Designing a nanobody against translation initiation factor IF-1

The target is IF-1 from Actinomycetota, a small protein that helps the bacterial ribosome begin translation. The site is a face of beta strands and neighboring loops, mixing charged and hydrophobic residues.

Target sequence: MSNDDYIKASGTVLQVMGNATFKVEVEGGLEVMAKAAGRMRRGRKIRILPGDKVEVEVSTYDPTKGRIVWRYR

Starting nanobody: QVQLQESGGGLVQAGGSLRLSCAASGSSLSKYNAGWYRQAPGKEREFVAAISSLGGTEYADSVKGRFTISRDNAKNTVYLQMNSLKPEDTAVYYCAVGRGLQEDFDYWGQGTQVTVSS

Predicted complex (target, then binder):
């Protein structure tokens, strides 16, 4: 992994896709398919709903893909 | 593997200030979320403050306006500035970091004692 393999972006969750995957709209109306990071995959329940404000790491290699790293309360 | 070491704790009178530092080694923190938690004797560990990899911050209601979390990625360090300290702030303070969603921290420090006398 080189440094800056990801760009950081703020966005709004548009849709819950299941399997800890979410469609997120970031600046410019761009859509990112993002997986929730962390313990969501290991059975912890962190609820992310449409309309939630989130921070995503967006892949520089495939900018349609990302990882949600923060949900604003 | 990230190793975390807190420092800056100590004894301080009510109304005073302390600055806690959390120095990391083993990996750069630039992509990590970070937070501070505290535990007083006989109580559950509780959230104090967190800062995202993008710099967004959140605080427990009991510390809002008095505590400030910050980070210096060049020094690989997270800080907690604690002002207007009260005896109820007495606790062991723990630094934590992770790449997961908030409160999903993978690495924890050993803790530093903060004691606020009246």
């Amino acid at each position: 992994m080189s440094n800056d393999d990801y760009i950081k972006a703020s966005g709004t969750v548009l849709q819950v896709m299941g399997n800890a995957t979410f469609k997120v709209e970031v600046e410019g109306g761009l859509e990112v398919m993002a997986k929730a990071a962390g313990r969501m995959r290991r059975g912890r329940k962190i609820r992310i709903l449409p309309g939630d404000k989130v921070e995503v790491e967006v892949s520089t290699y495939d900018p349609t893909k990302g990882r949600i790293v923060w949900r604003y309360r | 593997q990230v190793q975390l070491q807190e420092s800056g704790g100590g004894l301080v009178q009510a109304g005073g200030s302390l600055r806690l530092s959390c120095a990391a080694s083993g990996s750069s923190l630039s992509k990590y979320n970070a937070g501070w938690y505290r535990q007083a004797p006989g109580k559950e560990r509780e959230f104090v403050a967190a800062i995202s990899s993008l710099g967004g911050t959140e605080y427990a209601d009991s510390v809002k306006g008095r505590f400030t979390i910050s980070r210096d990625n060049a020094k690989n360090t997270v800080y907690l500035q604690m002002n207007s300290l009260k005896p109820e702030d007495t606790a062991v303070y723990y630094c934590a970091v992770g790449r997961g969603l908030q409160e999903d921290f993978d690495y924890w420090g050993q803790g530093t004692q903060v004691t606020v006398s009246s």

Residues are numbered sequentially along each chain, not by an antibody scheme. All structures and binding effects here are computed, not measured. Each variant edits the nanobody and is compared with the working design, the best so far.

Is D106E likely to harm binding? No, it is likely neutral. In CDR3, D106 forms a salt bridge with the target's R39, which the longer glutamate only grazes. That bridge therefore seems dispensable, perhaps because the binder's D104 also pairs with R39. The working design keeps D106.

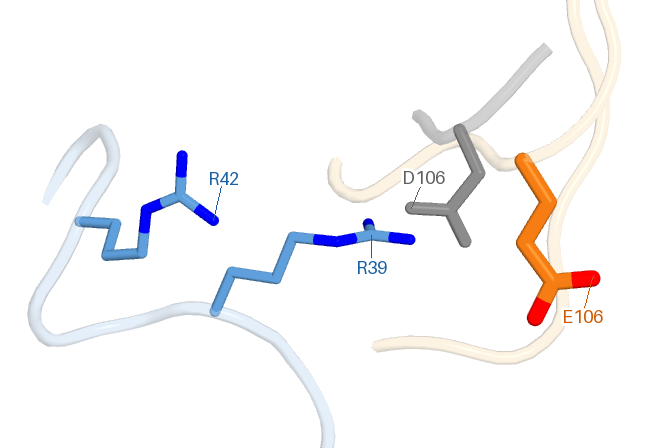
D106E near the target's R39 and R42, with the old side chain gray, the new one orange and target residues blue. Each close-up shows one of several predicted models, with close polar atoms joined by dashes; the text goes by what most predictions agree on, which may be fewer bonds.

Could R99L weaken the interaction? Yes, it likely does. R99 in CDR3 makes a salt bridge with the target's E57 and a backbone hydrogen bond to its R67, despite their like charges. Leucine yields no reliable binding arrangement, plausibly because it cannot pair with E57. R99 stays.

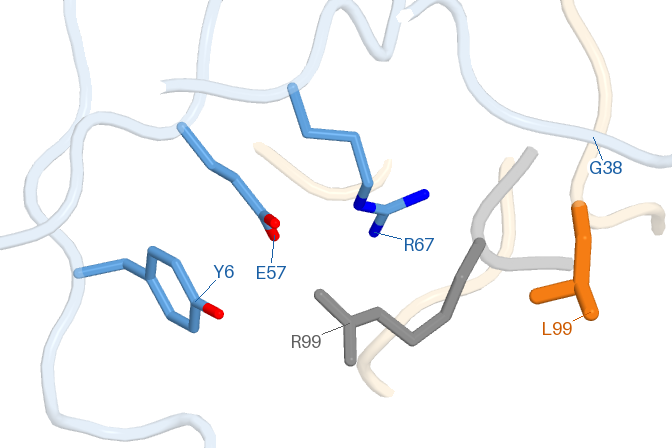
R99L with the target's Y6, G38, E57 and R67.

Does S53I make the binder less sticky? No, it is predicted to become much stickier. In CDR2, serine's backbone hydrogen bond to the target's K8 gives way to isoleucine packing against K8 and V69, while the binder's L54 gains contact with the target's S10. The branched side chain probably buries the valine and the lysine's hydrocarbon stem. S53I enters the working design.

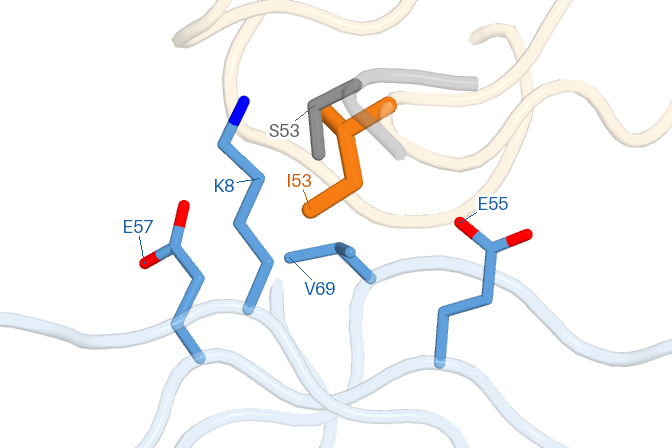
S53I with the target's K8, E55, E57 and V69.

Would N33R leave binding unaffected? No, predicted binding drops sharply. N33 in CDR1 hydrogen-bonds to the backbone of the target's V69 and rests against W70. With arginine the complex cannot be modelled confidently, suggesting that a long, charged side chain does not fit here. The edit is dropped.

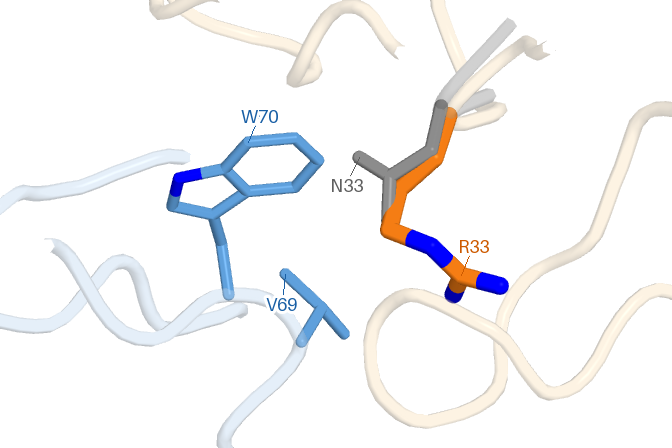
N33R beside the target's V69 and W70.

Is G55S likely to be harmful? No, binding is expected to stay about the same. Glycine and serine at this CDR2 position both just brush the target's E55, so the hydroxyl seems to add little. Elsewhere, the binder's K64 comes near the target's like-charged R73. The working design keeps glycine.

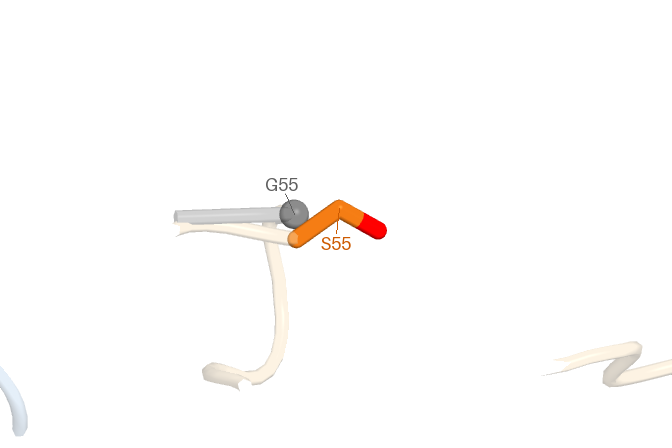
G55S, with no target residue close enough to be drawn.

Could R99E weaken the interaction? Yes, the predicted loss is large. Arginine's bonds to the target's N3, E57 and R67 disappear, and glutamate only skims A37 and R39. The whole binder shifts, gaining some contacts but losing those that its S30 and I53 make with the target's K8. Repulsion from E57 is a plausible cause. The edit is set aside.

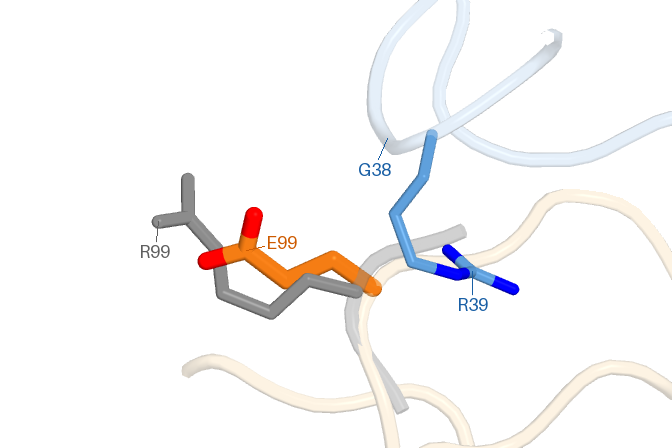
R99E near the target's G38 and R39, with the old binder laid onto the new pose.

Does E58A make the binder less sticky? Yes, according to the prediction. In the working design, this CDR2 glutamate lies against the target's W70, and alanine does too, so the contacts do not explain the loss. A negative charge may suit the target's arginine-rich end. E58 stays.

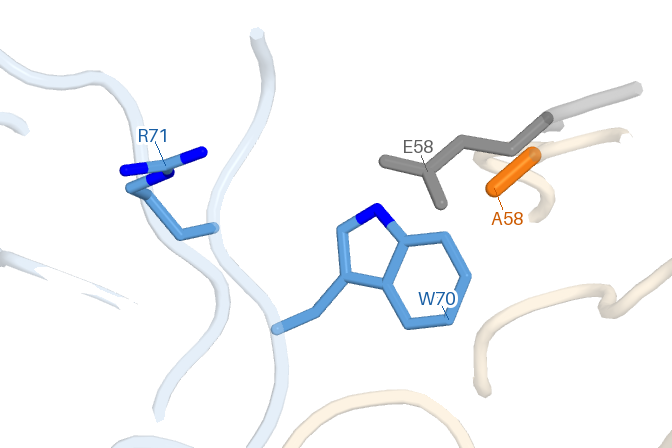
E58A with the target's W70 and R71.

Would I53A leave binding unaffected? No, it is expected to fall steeply. Alanine still meets the target's K8 but no longer reaches V69, and new contacts from the binder's K31 and R99 to the target's Y6 do not compensate. Since serine also trails isoleucine, hydrophobic bulk appears to be what counts here. I53 is retained.

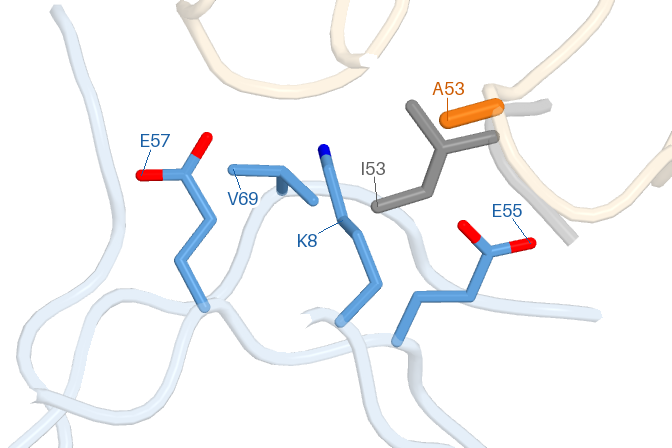
I53A with the target's K8, E55, E57 and V69.

Is R99G likely to harm binding? Yes, it likely does. Glycine keeps the backbone hydrogen bond to the target's R67 but loses the E57 salt bridge and the hydrogen bond to N3. The arginine side chain thus seems to be worth more than any repulsion from R67, and it stays.

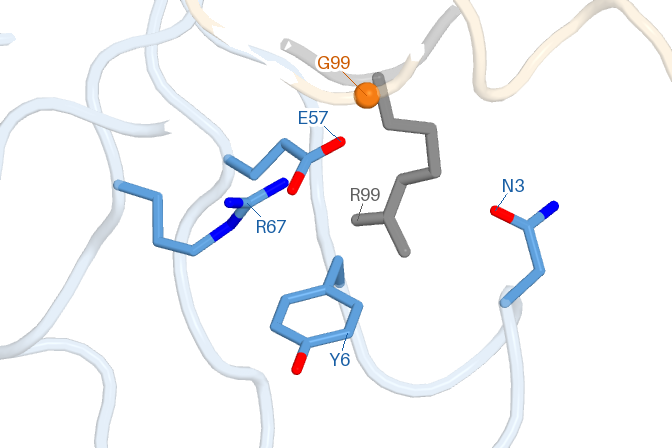
R99G with the target's N3, Y6, E57 and R67.

Could G100V weaken the interaction? Yes, it likely weakens it greatly. G100 in CDR3 lies lightly against the target's A37, G38 and V69, and valine leaves the binder without a dependable placement. There may be no room for a side chain, or the loop may need glycine's flexibility. The edit is not kept.

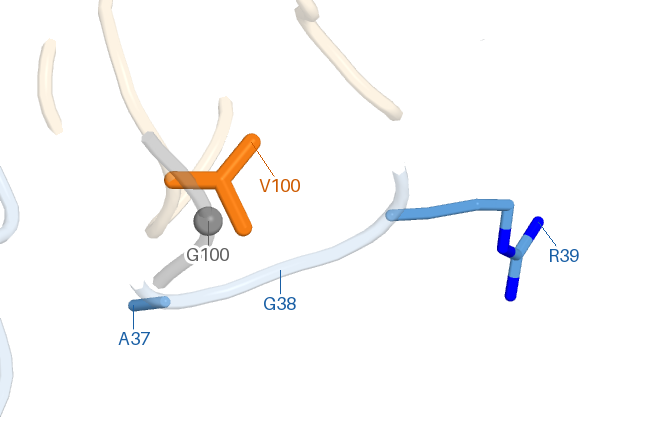
G100V beside the target's A37, G38 and R39.

Does Y32V make the binder less sticky? Yes, it is modelled as less sticky. Neither residue at this CDR1 position touches the target consistently, so contacts offer no explanation. The aromatic ring may support the binder's own loops. Y32 remains.

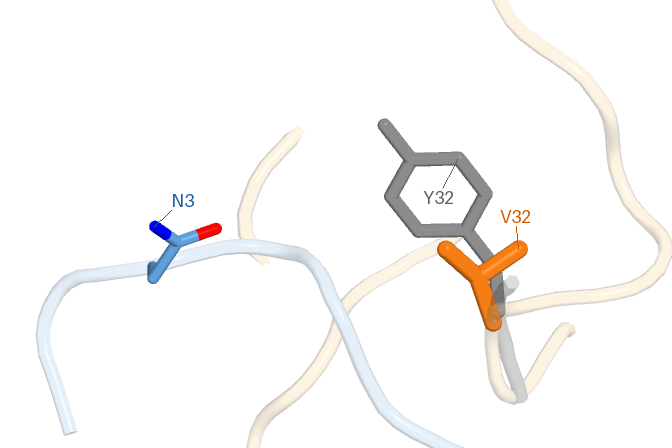
Y32V with the target's N3.

Would G100S leave binding unaffected? No, predicted binding drops. Serine keeps glycine's glancing contacts and adds equally faint ones with the target's R39 and R67, but forms no hydrogen bond to them. The milder penalty than with valine fits a tight space where larger side chains cost more. G100 stays.

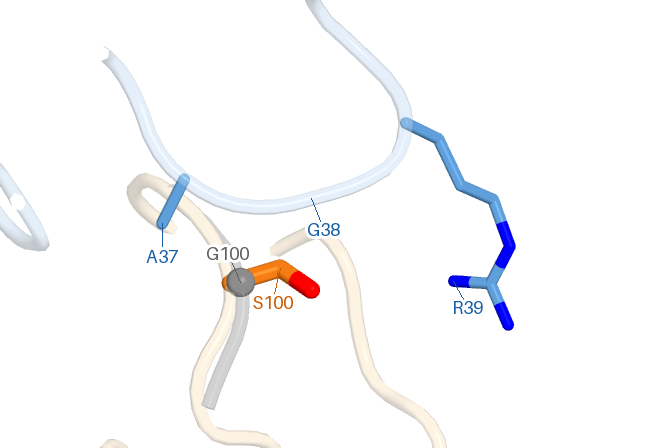
G100S beside the target's A37, G38 and R39.

Is Q102N likely to be harmful? No, it is likely beneficial. Both amides at this CDR3 position lie against the target's W70 and hydrogen-bond to the backbone of R71, while their own backbone bonds to that of V69. Asparagine trades packing against R71 for packing against I46, so the shorter side chain may seat the loop more snugly. Q102N joins the working design.

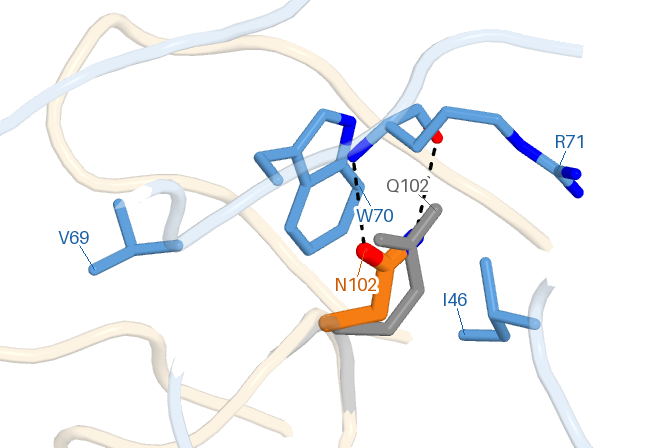
Q102N with the target's I46, V69, W70 and R71.

Could R99V weaken the interaction? Yes, and the expected loss is large. Arginine bonds to the target's E57 and R67, whereas valine gives no trustworthy model of the complex. Like leucine, glutamate and glycine, it lacks a positive charge for E57, the likeliest shared reason for their losses. R99 is retained.

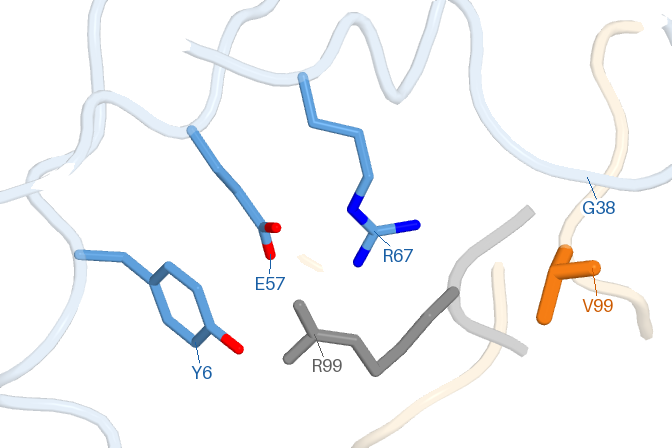
R99V with the target's Y6, G38, E57 and R67.

Does S52H make the binder less sticky? Yes, it is predicted to be far less so. S52 in CDR2 hydrogen-bonds to the target's E55 while tucked against W70. Histidine produces no convincing docked structure, probably because its ring is too large for that space. The edit is discarded.

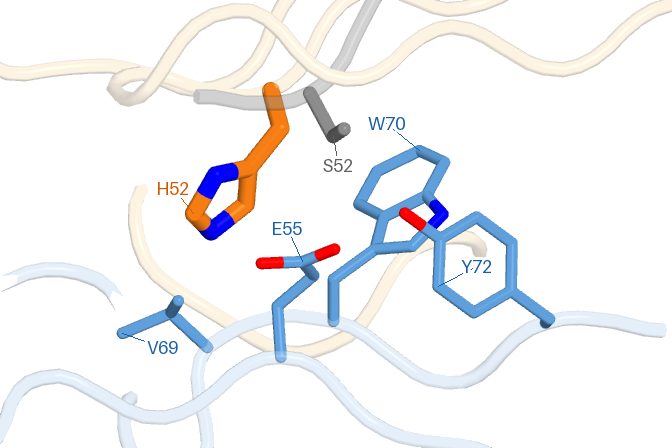
S52H with the target's E55, V69, W70 and Y72.

Would S52N leave binding unaffected? No, computed binding falls sharply. Asparagine could in principle donate a hydrogen bond to the target's E55 as serine does, yet the binder's placement becomes uncertain. Together with histidine, this suggests that polarity is not enough and the side chain must also be small. S52 stays.

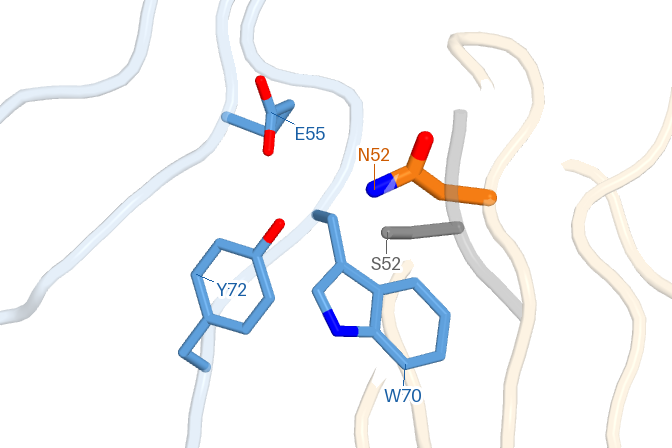
S52N with the target's E55, W70 and Y72.

Is L101E likely to harm binding? Yes, it is likely very harmful. L101 in CDR3 nestles among the target's I46, I68, V69 and W70. Glutamate makes only faint contacts in and around this patch, and the binder's N102 loses its contact with the target's I46. Placing a charge on such a hydrophobic surface is probably costly. Leucine is kept.

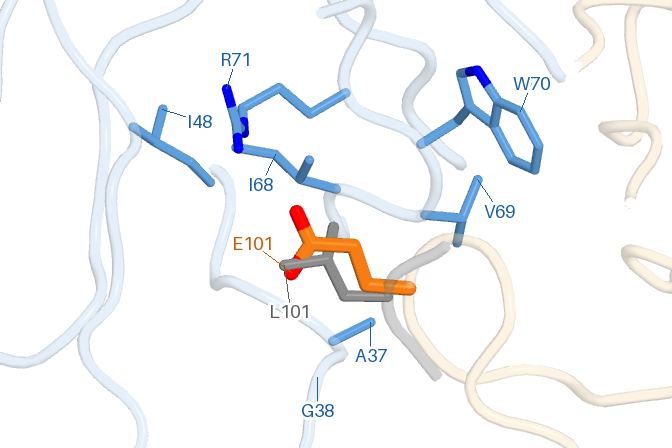
L101E with the target's A37, G38, I48, I68, V69, W70 and R71.

The best design overall carries S53I/Q102N. It is predicted to bind far better than the starting nanobody, and its interface is modelled with confidence.

Final nanobody: QVQLQESGGGLVQAGGSLRLSCAASGSSLSKYNAGWYRQAPGKEREFVAAISILGGTEYADSVKGRFTISRDNAKNTVYLQMNSLKPEDTAVYYCAVGRGLNEDFDYWGQGTQVTVSS

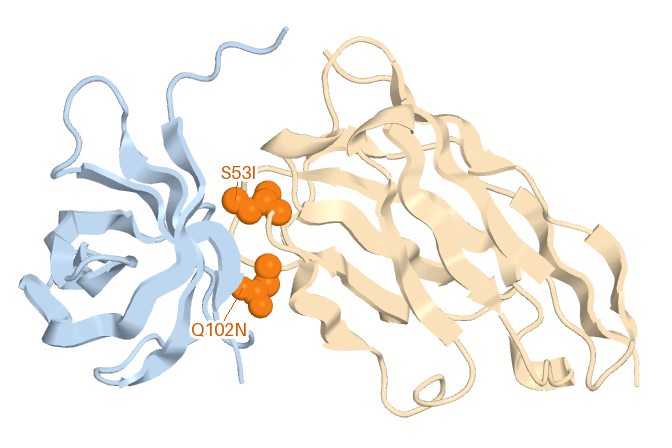
The final complex, with the target pale blue, the binder pale orange and the side chains changed from the start as orange spheres.

The predictions favor a binder that surrounds the target's V69 and W70 with closely fitting side chains. On the binder, that means hydrophobic bulk from I53 against the target's K8 and V69, and from L101 in the patch formed by I46, I68, V69 and W70. Compact polar residues supply hydrogen bonds: S52 to the target's E55, and N33 and N102 to the backbone of its V69 and R71. R99 provides a positive charge for the target's E57. The binder's L54 and D104 also contact the target, though neither is tested here.

The predictions also favor keeping G100, Y32 and E58, although contacts do not explain the last two. G55S and D106E make little difference. The changes to avoid are enlarging positions 33, 52 or 100, shrinking 53, putting a negative charge at 101, and removing the positive charge at 99.